# Fitting a nanobody to holo-[acyl-carrier-protein] synthase

The surface this nanobody covers is mostly a run of beta strands, with a helix alongside, mixing hydrophobic, polar and charged side chains. It belongs to holo-[acyl-carrier-protein] synthase from Methylorubrum extorquens.

Target sequence: MILGIGTDLCDIRRIESSLERFGDRFTHRVFTDGERGKCDQRAARGPSYARRFAAKEACAKALGTGMSQGVFWRDMEVVNLPSGQPTLNLTGGAREQLARMVPAGHEARLHLTLTDEPPLAQAFVIIEAVPITATS

Starting nanobody: DVQLVESGGGLVQAGGSLRLSCAASGFTVGNYHMYWGRQAPGKGREWVSFIVAKSGSTAYASSVKGRFTISRDNAKNTLYLQMNNLKPEDTALYYCAKLGDPKKMSSKTSWGQGTQVTVSS

Predicted structure:
């Protein structure tokens, strides 16, 4: 069953402006060390940060809280599985909110889809509850 | 080439029903996250109903929950939207969408041309 869906469009040019104007103040406030490490290695950092920014906004919407109720930017980290597939790693208040949403006998499965269609980056986040009786 | 072709729209009185179809080619419907969206005149796009790749879990926007049903037929490679108890507020261009490859950091969303639904009072 689906517990929540969120989507967000992020203007890459706004992210590029924030990077230029605020630099590390912006990136350290919003992104984890891991995310900054990946984004800062790119020749064009803007699109990489924009996809992650959209992902966090979409995730907060899927949780039903927005950036409130203890759900903070850095609690929603975009990471890659060994396959290269993007997903979200939730910590702190985001993880606590996710745990409240999941019915007994189920575990959460997050799906993250990222798209660049310049000047926009888009993210979709789907929170699915799946029965625990399935073993990986 | 990926193609999505919507059909089944039209003019219907309030309280009526329509069933929309989205015929897909170039990909297998069950392997991708897909959704129905709509765009009313002078309004932004909004998602209406969602179906998860593989598992087939579904979700609905609050405005249509209990009235609309998304389904897919993998054998016919087709996505459906059953719309019941239609209201004038449901008047919009309805389109189906295929989200990009979930295994990539960036990939395209594909869209159909849409089918018009007009609900008269």
């Amino acid at each position: 069953m689906i517990l929540g869906i969120g989507t967000d469009l992020c203007d890459i040019r706004r992210i590029e402006s924030s990077l230029e104007r605020f630099g590390d103040r912006f990136t350290h406030r919003v992104f984890t060390d891991g995310e900054r490490g990946k984004c800062d290695q790119r020749a064009a950092r803007g699109p990489s940060y924009a996809r992650r920014f959209a992902a966090k906004e979409a995730c907060a919407k899927a949780l039903g809280t927005g950036m409130s109720q203890g759900v903070f930017w850095r609690d929603m980290e975009v990471v890659n599985l060994p396959s290269g597939q993007p997903t979200l790693n939730l910590t702190g208040g985001a993880r606590e909110q996710l745990a409240r949403m999941v019915p007994a006998g189920h575990e959460a499965r997050l799906h993250l889809t990222l798209t660049d269609e310049p000047p926009l980056a888009q993210a979709f986040v789907i929170i699915e509850a799946v029965p625990i009786t399935a073993t990986s | 080439d990926v193609q999505l072709v919507e059909s089944g729209g039209g003019l219907v009185q309030a309280g009526g029903s329509l069933r929309l179809s989205c015929a897909a080619s170039g990909f297998t419907v069950g392997n991708y996250h897909m959704y129905w969206g709509r765009q009313a005149p002078g309004k932004g796009r909004e998602w209406v109903s969602f179906i998860v790749a593989k598992s087939g879990s579904t979700a609905y926007a609050s405005s249509v929950k209990g009235r609309f049903t998304i389904s897919r037929d993998n054998a016919k490679n087709t996505l459906y939207l059953q719309m019941n108890n239609l209201k004038p507020e449901d008047t919009a261009l309805y389109y189906c969408a295929k989200l990009g490859d979930p295994k990539k950091m960036s990939s395209k969303t594909s869209w159909g041309q849409g089918t018009q639904v007009t609900v008269s009072s």

Residues are numbered sequentially along each chain, not by an antibody scheme. All structures and binding outcomes here are computed, and none has been checked by experiment.

At the start, the binder's CDR2 loop lies over the target's Ile2, Ile5, Phe124 and Ile126, while CDR3 follows the target strand from Thr113 to Asp116. Each round makes substitutions in the best design so far, called the reference.

## 1. What does K103G do in CDR3?

Result: K103G leaves predicted binding about the same. Lysine and glycine both merely graze the target's Gly84, Gln85 and Pro86, so there seems little side-chain contact to lose. The starting design remains the reference.

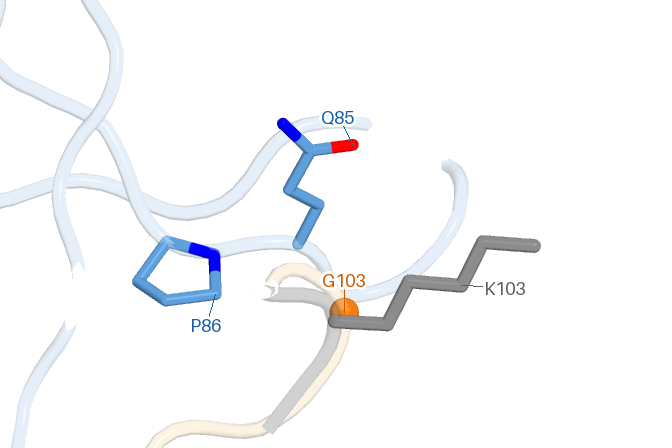
K103G beside target Gln85 and Pro86, with the old side chain gray, the new one orange and target residues blue. Dashes in these pictures mark polar contacts in a single prediction; some don't hold up in repeat predictions, and the text doesn't count them.

## 2. How does the larger ring of L99F fare?

Result: L99F is predicted to impair binding. Leu99 in CDR3 rests against the target's Thr113 and Phe124. With phenylalanine the binder cannot be placed reliably, perhaps because a rigid ring does not fit where leucine does.

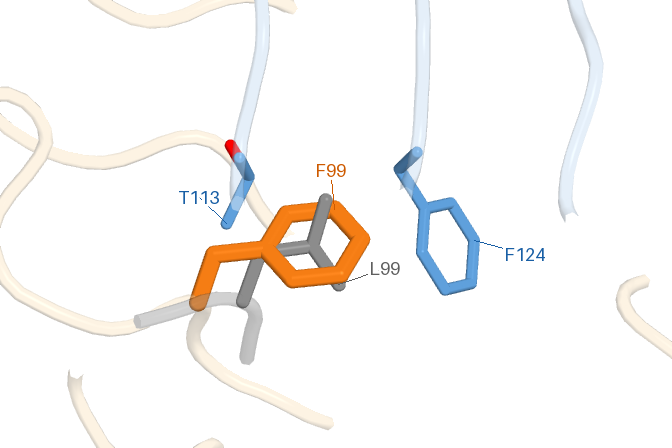
L99F with target Thr113 and Phe124.

## 3. Does removing a charge with D101S matter?

Result: D101S has essentially no predicted effect. Neither aspartate nor serine keeps a lasting contact with the target from this CDR3 position.

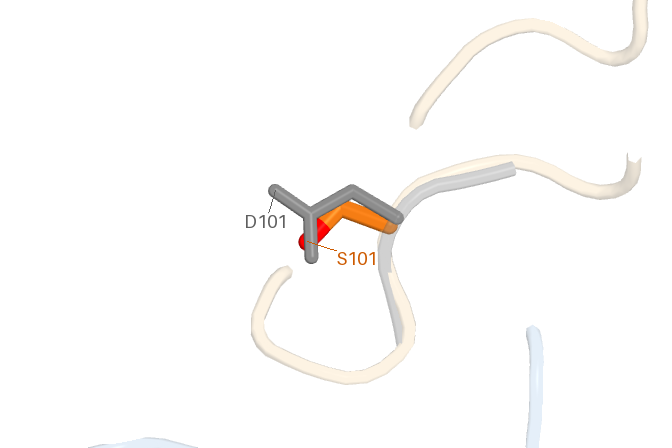
D101S, with no target residue near enough to draw.

## 4. What about the small, polar L99S?

Result: Predicted binding is weaker with L99S. Again no dependable binding arrangement emerges. Serine probably cannot replace leucine's packing against target Thr113 and Phe124, and together with round 2 this suggests that both shape and hydrophobicity matter here.

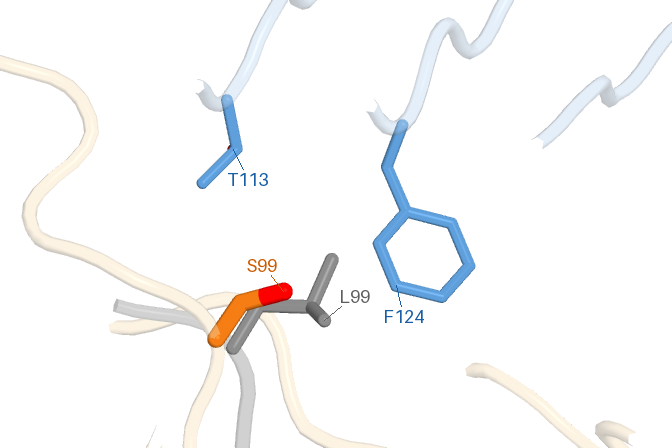
L99S with target Thr113 and Phe124.

## 5. What happens when M105E adds an acid?

Result: M105E is predicted to improve binding slightly. Methionine at this CDR3 position lies against the target's Pro86 and Leu114, its backbone hydrogen bonding to Arg51. Glutamate forms salt bridges with target Arg51 and Arg52 and a hydrogen bond to Asn80.

A negative charge suits this basic patch, though lost hydrophobic packing may offset part of the gain. M105E enters the reference.

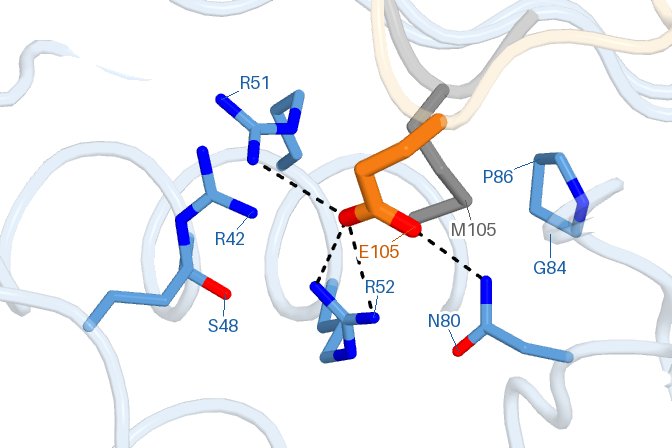
M105E among target Arg42, Ser48, Arg51, Arg52, Asn80, Gly84 and Pro86.

## 6. How do S57D/T58Y/K103Q act together?

Result: The predicted effect of S57D/T58Y/K103Q is negative. In CDR2, Ser57 hydrogen bonds to the target's Glu128. Aspartate bonds to the backbone of target Met1 instead and puts its negative charge near Glu128.

Tyr58, like threonine, only skims target Ile2, while Gln103 adds hydrogen bonds to target Ser83 and Gln85. Charge repulsion is a plausible cause, but no substitution is tested alone.

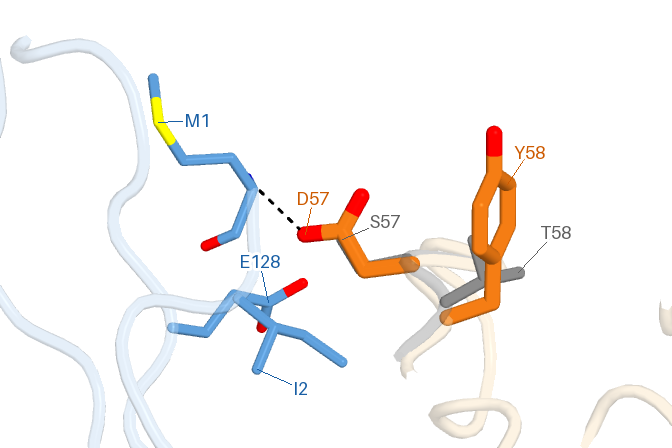
S57D and T58Y near target Met1, Ile2 and Glu128.

## 7. What comes of T58F/K103F/S106R?

Result: T58F/K103F/S106R is expected to hurt binding. In CDR3, Ser106 hydrogen bonds to the backbone of target Asp116. Arginine makes a salt bridge with Asp116 but sits near the positive target Arg51, and the binder's Glu105 loses its links to Arg51 and Asn80 while gaining one to target Lys38.

The phenylalanines largely repeat their predecessors' contacts. That makes arginine the likelier culprit, without proving it.

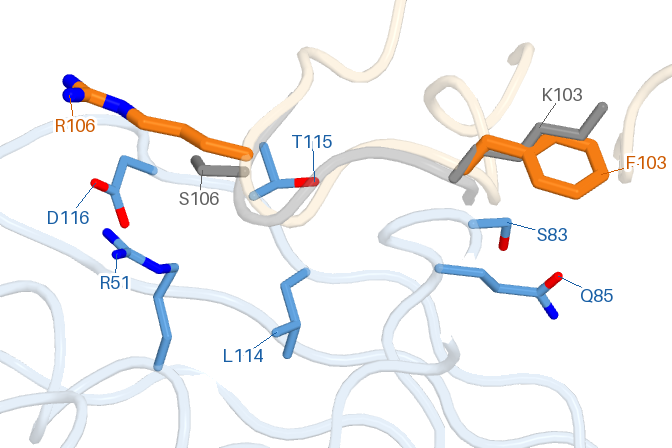
S106R and K103F with target Arg51, Ser83, Gln85, Leu114, Thr115 and Asp116.

## 8. Does K104T make a difference?

Result: With K104T, predicted binding holds about level. Lysine at this CDR3 position brushes the target's Pro86, and threonine brushes Pro86 and Leu114. Other contacts come and go, and the substitution is not kept.

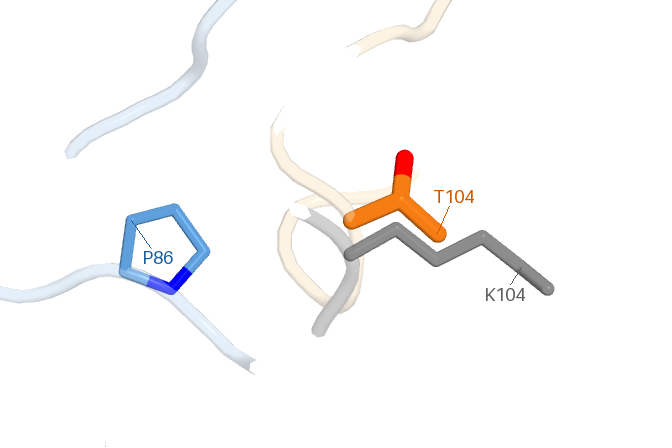
K104T beside target Pro86.

## 9. What does K103S change?

Result: K103S is predicted to impair binding. In this reference, Lys103 leans on the target's Gln85. Serine exchanges that packing for a hydrogen bond between their backbones, while binder Ser106 loses its bond to target Asp116. That bond also vanished harmlessly in round 1, so the contacts do not fully explain the decline.

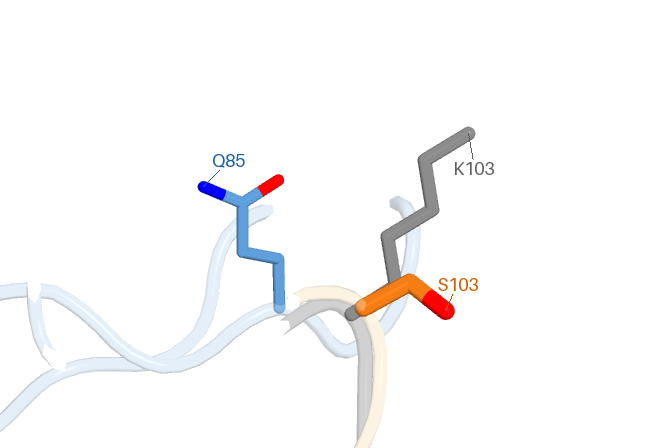
K103S beside target Gln85.

## 10. Where does V52M/T58L/K103G lead?

Result: Predicted binding is stronger with V52M/T58L/K103G. In CDR2, Val52 touches the target's Ile2 and His111, whereas the longer methionine lies against Ile2 and Glu128. Binder Phe50 now reaches Ile2 too, and Thr109 in CDR3 gains a hydrogen bond to target Thr115.

Leu58 and Gly103 hardly meet the target. Better coverage of the hydrophobic Ile2 may contribute, but the credit belongs to the set, and all three join the reference.

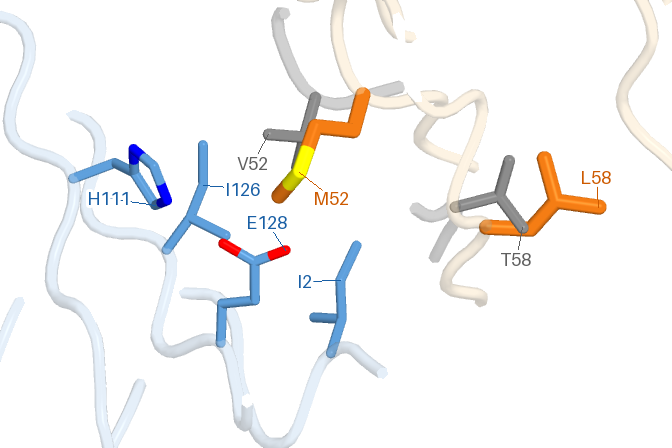
V52M and T58L with target Ile2, His111, Ile126 and Glu128.

## 11. How does K108R, one base for another, compare?

Result: K108R is expected to hurt binding. Either CDR3 side chain makes only glancing contact with the target's Thr115. The cost may be indirect, since binder His33 leaves target Ile126 and binder Glu105 loses a salt bridge to target Lys38.

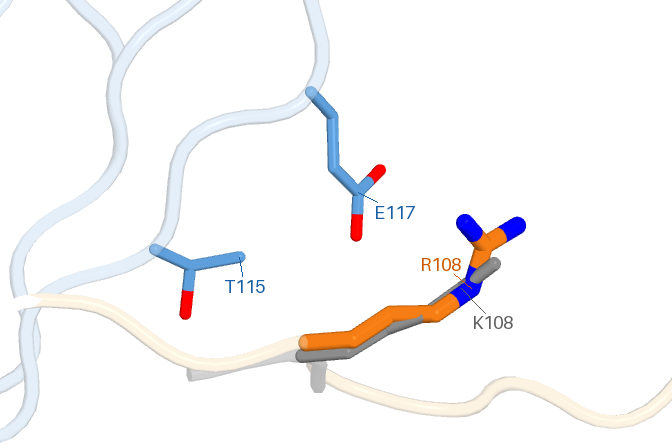
K108R near target Thr115 and Glu117.

## 12. What does K104T do in the current reference?

Result: This time K104T is predicted to improve binding. Threonine itself still scarcely reaches the target. Its neighbor Glu105, however, settles against target Pro86 and Leu114 and gains a backbone hydrogen bond to Arg51, giving up Lys38. Binder Ser106 loses its hydrogen bond to target Asp116.

Threonine may help seat the loop, and the contrast with round 8 suggests that this depends on the surrounding sequence. K104T is carried forward.

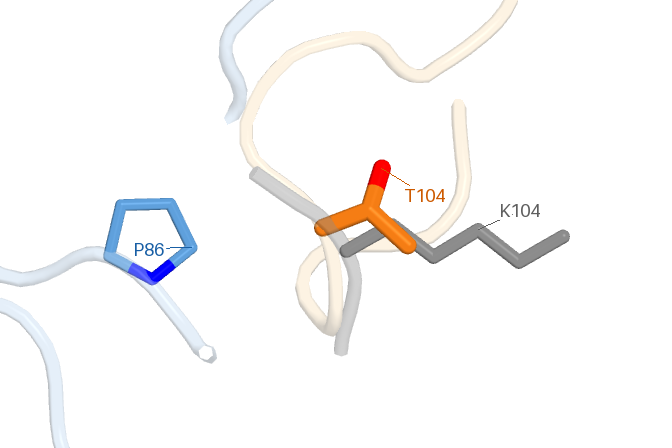
K104T next to target Pro86.

## 13. How does an amide behave in M52N?

Result: Predicted binding is much weaker with M52N. Asparagine hydrogen bonds to the target's Glu128 but gives up methionine's packing against Ile2 and Glu128. Binder Ser107 also loses its backbone bond to target Leu114. Both valine and methionine cover Ile2, so hydrophobic contact here seems worth more than the new polar bond.

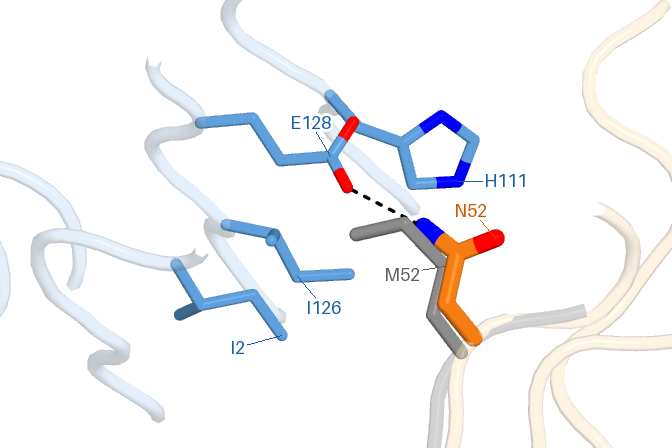
M52N with target Ile2, His111, Ile126 and Glu128.

## 14. What follows from F50D in CDR2?

Result: F50D has a strongly negative predicted effect. Phe50 spans the target's Ile2, Ile5, Phe124 and Ile126, and with aspartate the binder's placement becomes uncertain. Replacing a broad ring with a small, charged group probably removes the center of this hydrophobic contact.

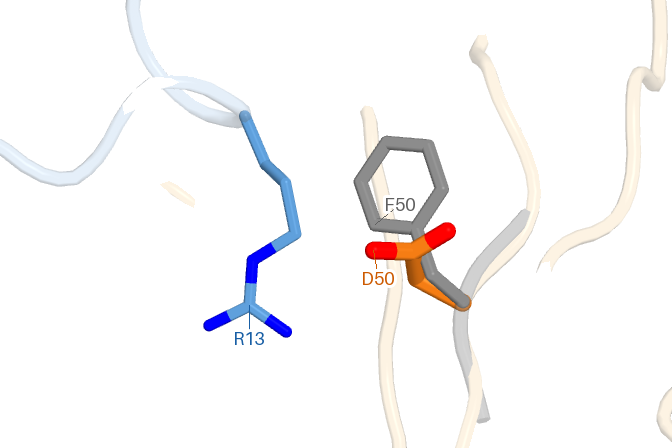
F50D, with the old binder laid onto the new pose and target Arg13 drawn.

## 15. What does adding a side chain with G103T do?

Result: G103T is predicted to be roughly neutral. Where glycine made only light contact, threonine forms a backbone hydrogen bond with the target's Gln85. Binder Ser107 loses its backbone bond to target Leu114, possibly canceling the gain. The reference keeps glycine.

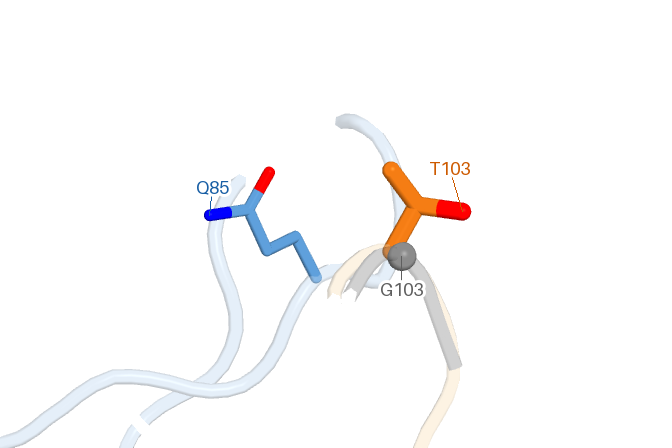
G103T beside target Gln85.

## 16. How does the interface respond to S106W?

Result: S106W is predicted to impair binding severely. Serine touches the target's Asp116, and tryptophan extends that contact to Arg51 and Leu114. Meanwhile, binder Glu105 loses its hydrogen bonds to target Arg51 and Asn80. As with arginine in round 7, a bulky neighbor appears to disturb the glutamate.

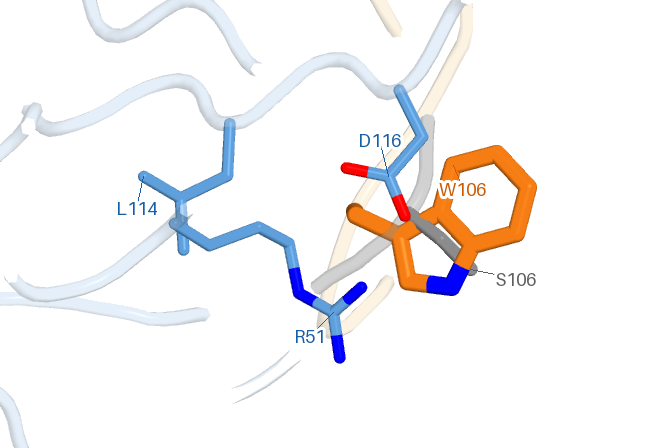
S106W with target Arg51, Leu114 and Asp116.

## 17. What is the effect of M52V/L58T/T109I?

Result: M52V/L58T/T109I is expected to hurt binding greatly. Positions 52 and 58 revert to their starting residues, with Val52 keeping target Ile2 but not Glu128, and Thr58 staying peripheral. Ile109 rests against target Thr115 and Phe124 but lacks a hydroxyl to hydrogen bond with Thr115.

Binder Phe50 also leaves target Ile2, and binder Ser107 loses its backbone bond to target Leu114. The reversions and T109I cannot be judged separately.

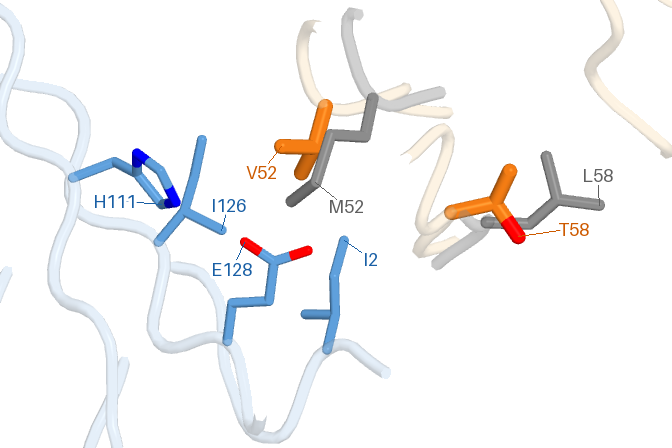
M52V and L58T with target Ile2, His111, Ile126 and Glu128.

## What does this target want from a binder?

The best design comes from round 12 and carries V52M/T58L/K103G/K104T/M105E. Its predicted binding is far stronger than the starting design's, and its interface is modeled with confidence.

Final nanobody: DVQLVESGGGLVQAGGSLRLSCAASGFTVGNYHMYWGRQAPGKGREWVSFIMAKSGSLAYASSVKGRFTISRDNAKNTLYLQMNNLKPEDTALYYCAKLGDPGTESSKTSWGQGTQVTVSS

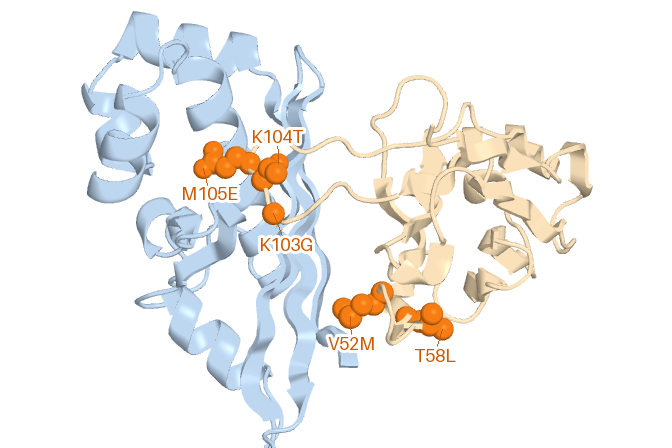
The final complex, with the target pale blue, the binder pale orange and side chains that differ from the start as orange spheres.

The predictions favor hydrophobic cover over the target's Ile2, Ile5, Phe124 and Ile126. On the binder, that means an aromatic Phe50, a nonpolar residue such as methionine at 52, and leucine at 99, supported by His33, Tyr35 and Trp47.

Along CDR3, they favor glutamate at 105 facing target Arg51 and Arg52, with a small residue at 106. Binder Ser107 pairs with the backbone of target Leu114 and Asp116, and binder Thr109 hydrogen bonds to target Thr115.

The predictions argue against a charge at binder position 50, a polar amide at 52, a ring or a small polar residue at 99, and bulk at 106. More tentatively, they discourage like charges beside target Glu128 or Arg51. Binder positions 103, 104 and 108 can shift predicted binding despite little direct contact, so substitutions there are best judged in the sequence that will carry them.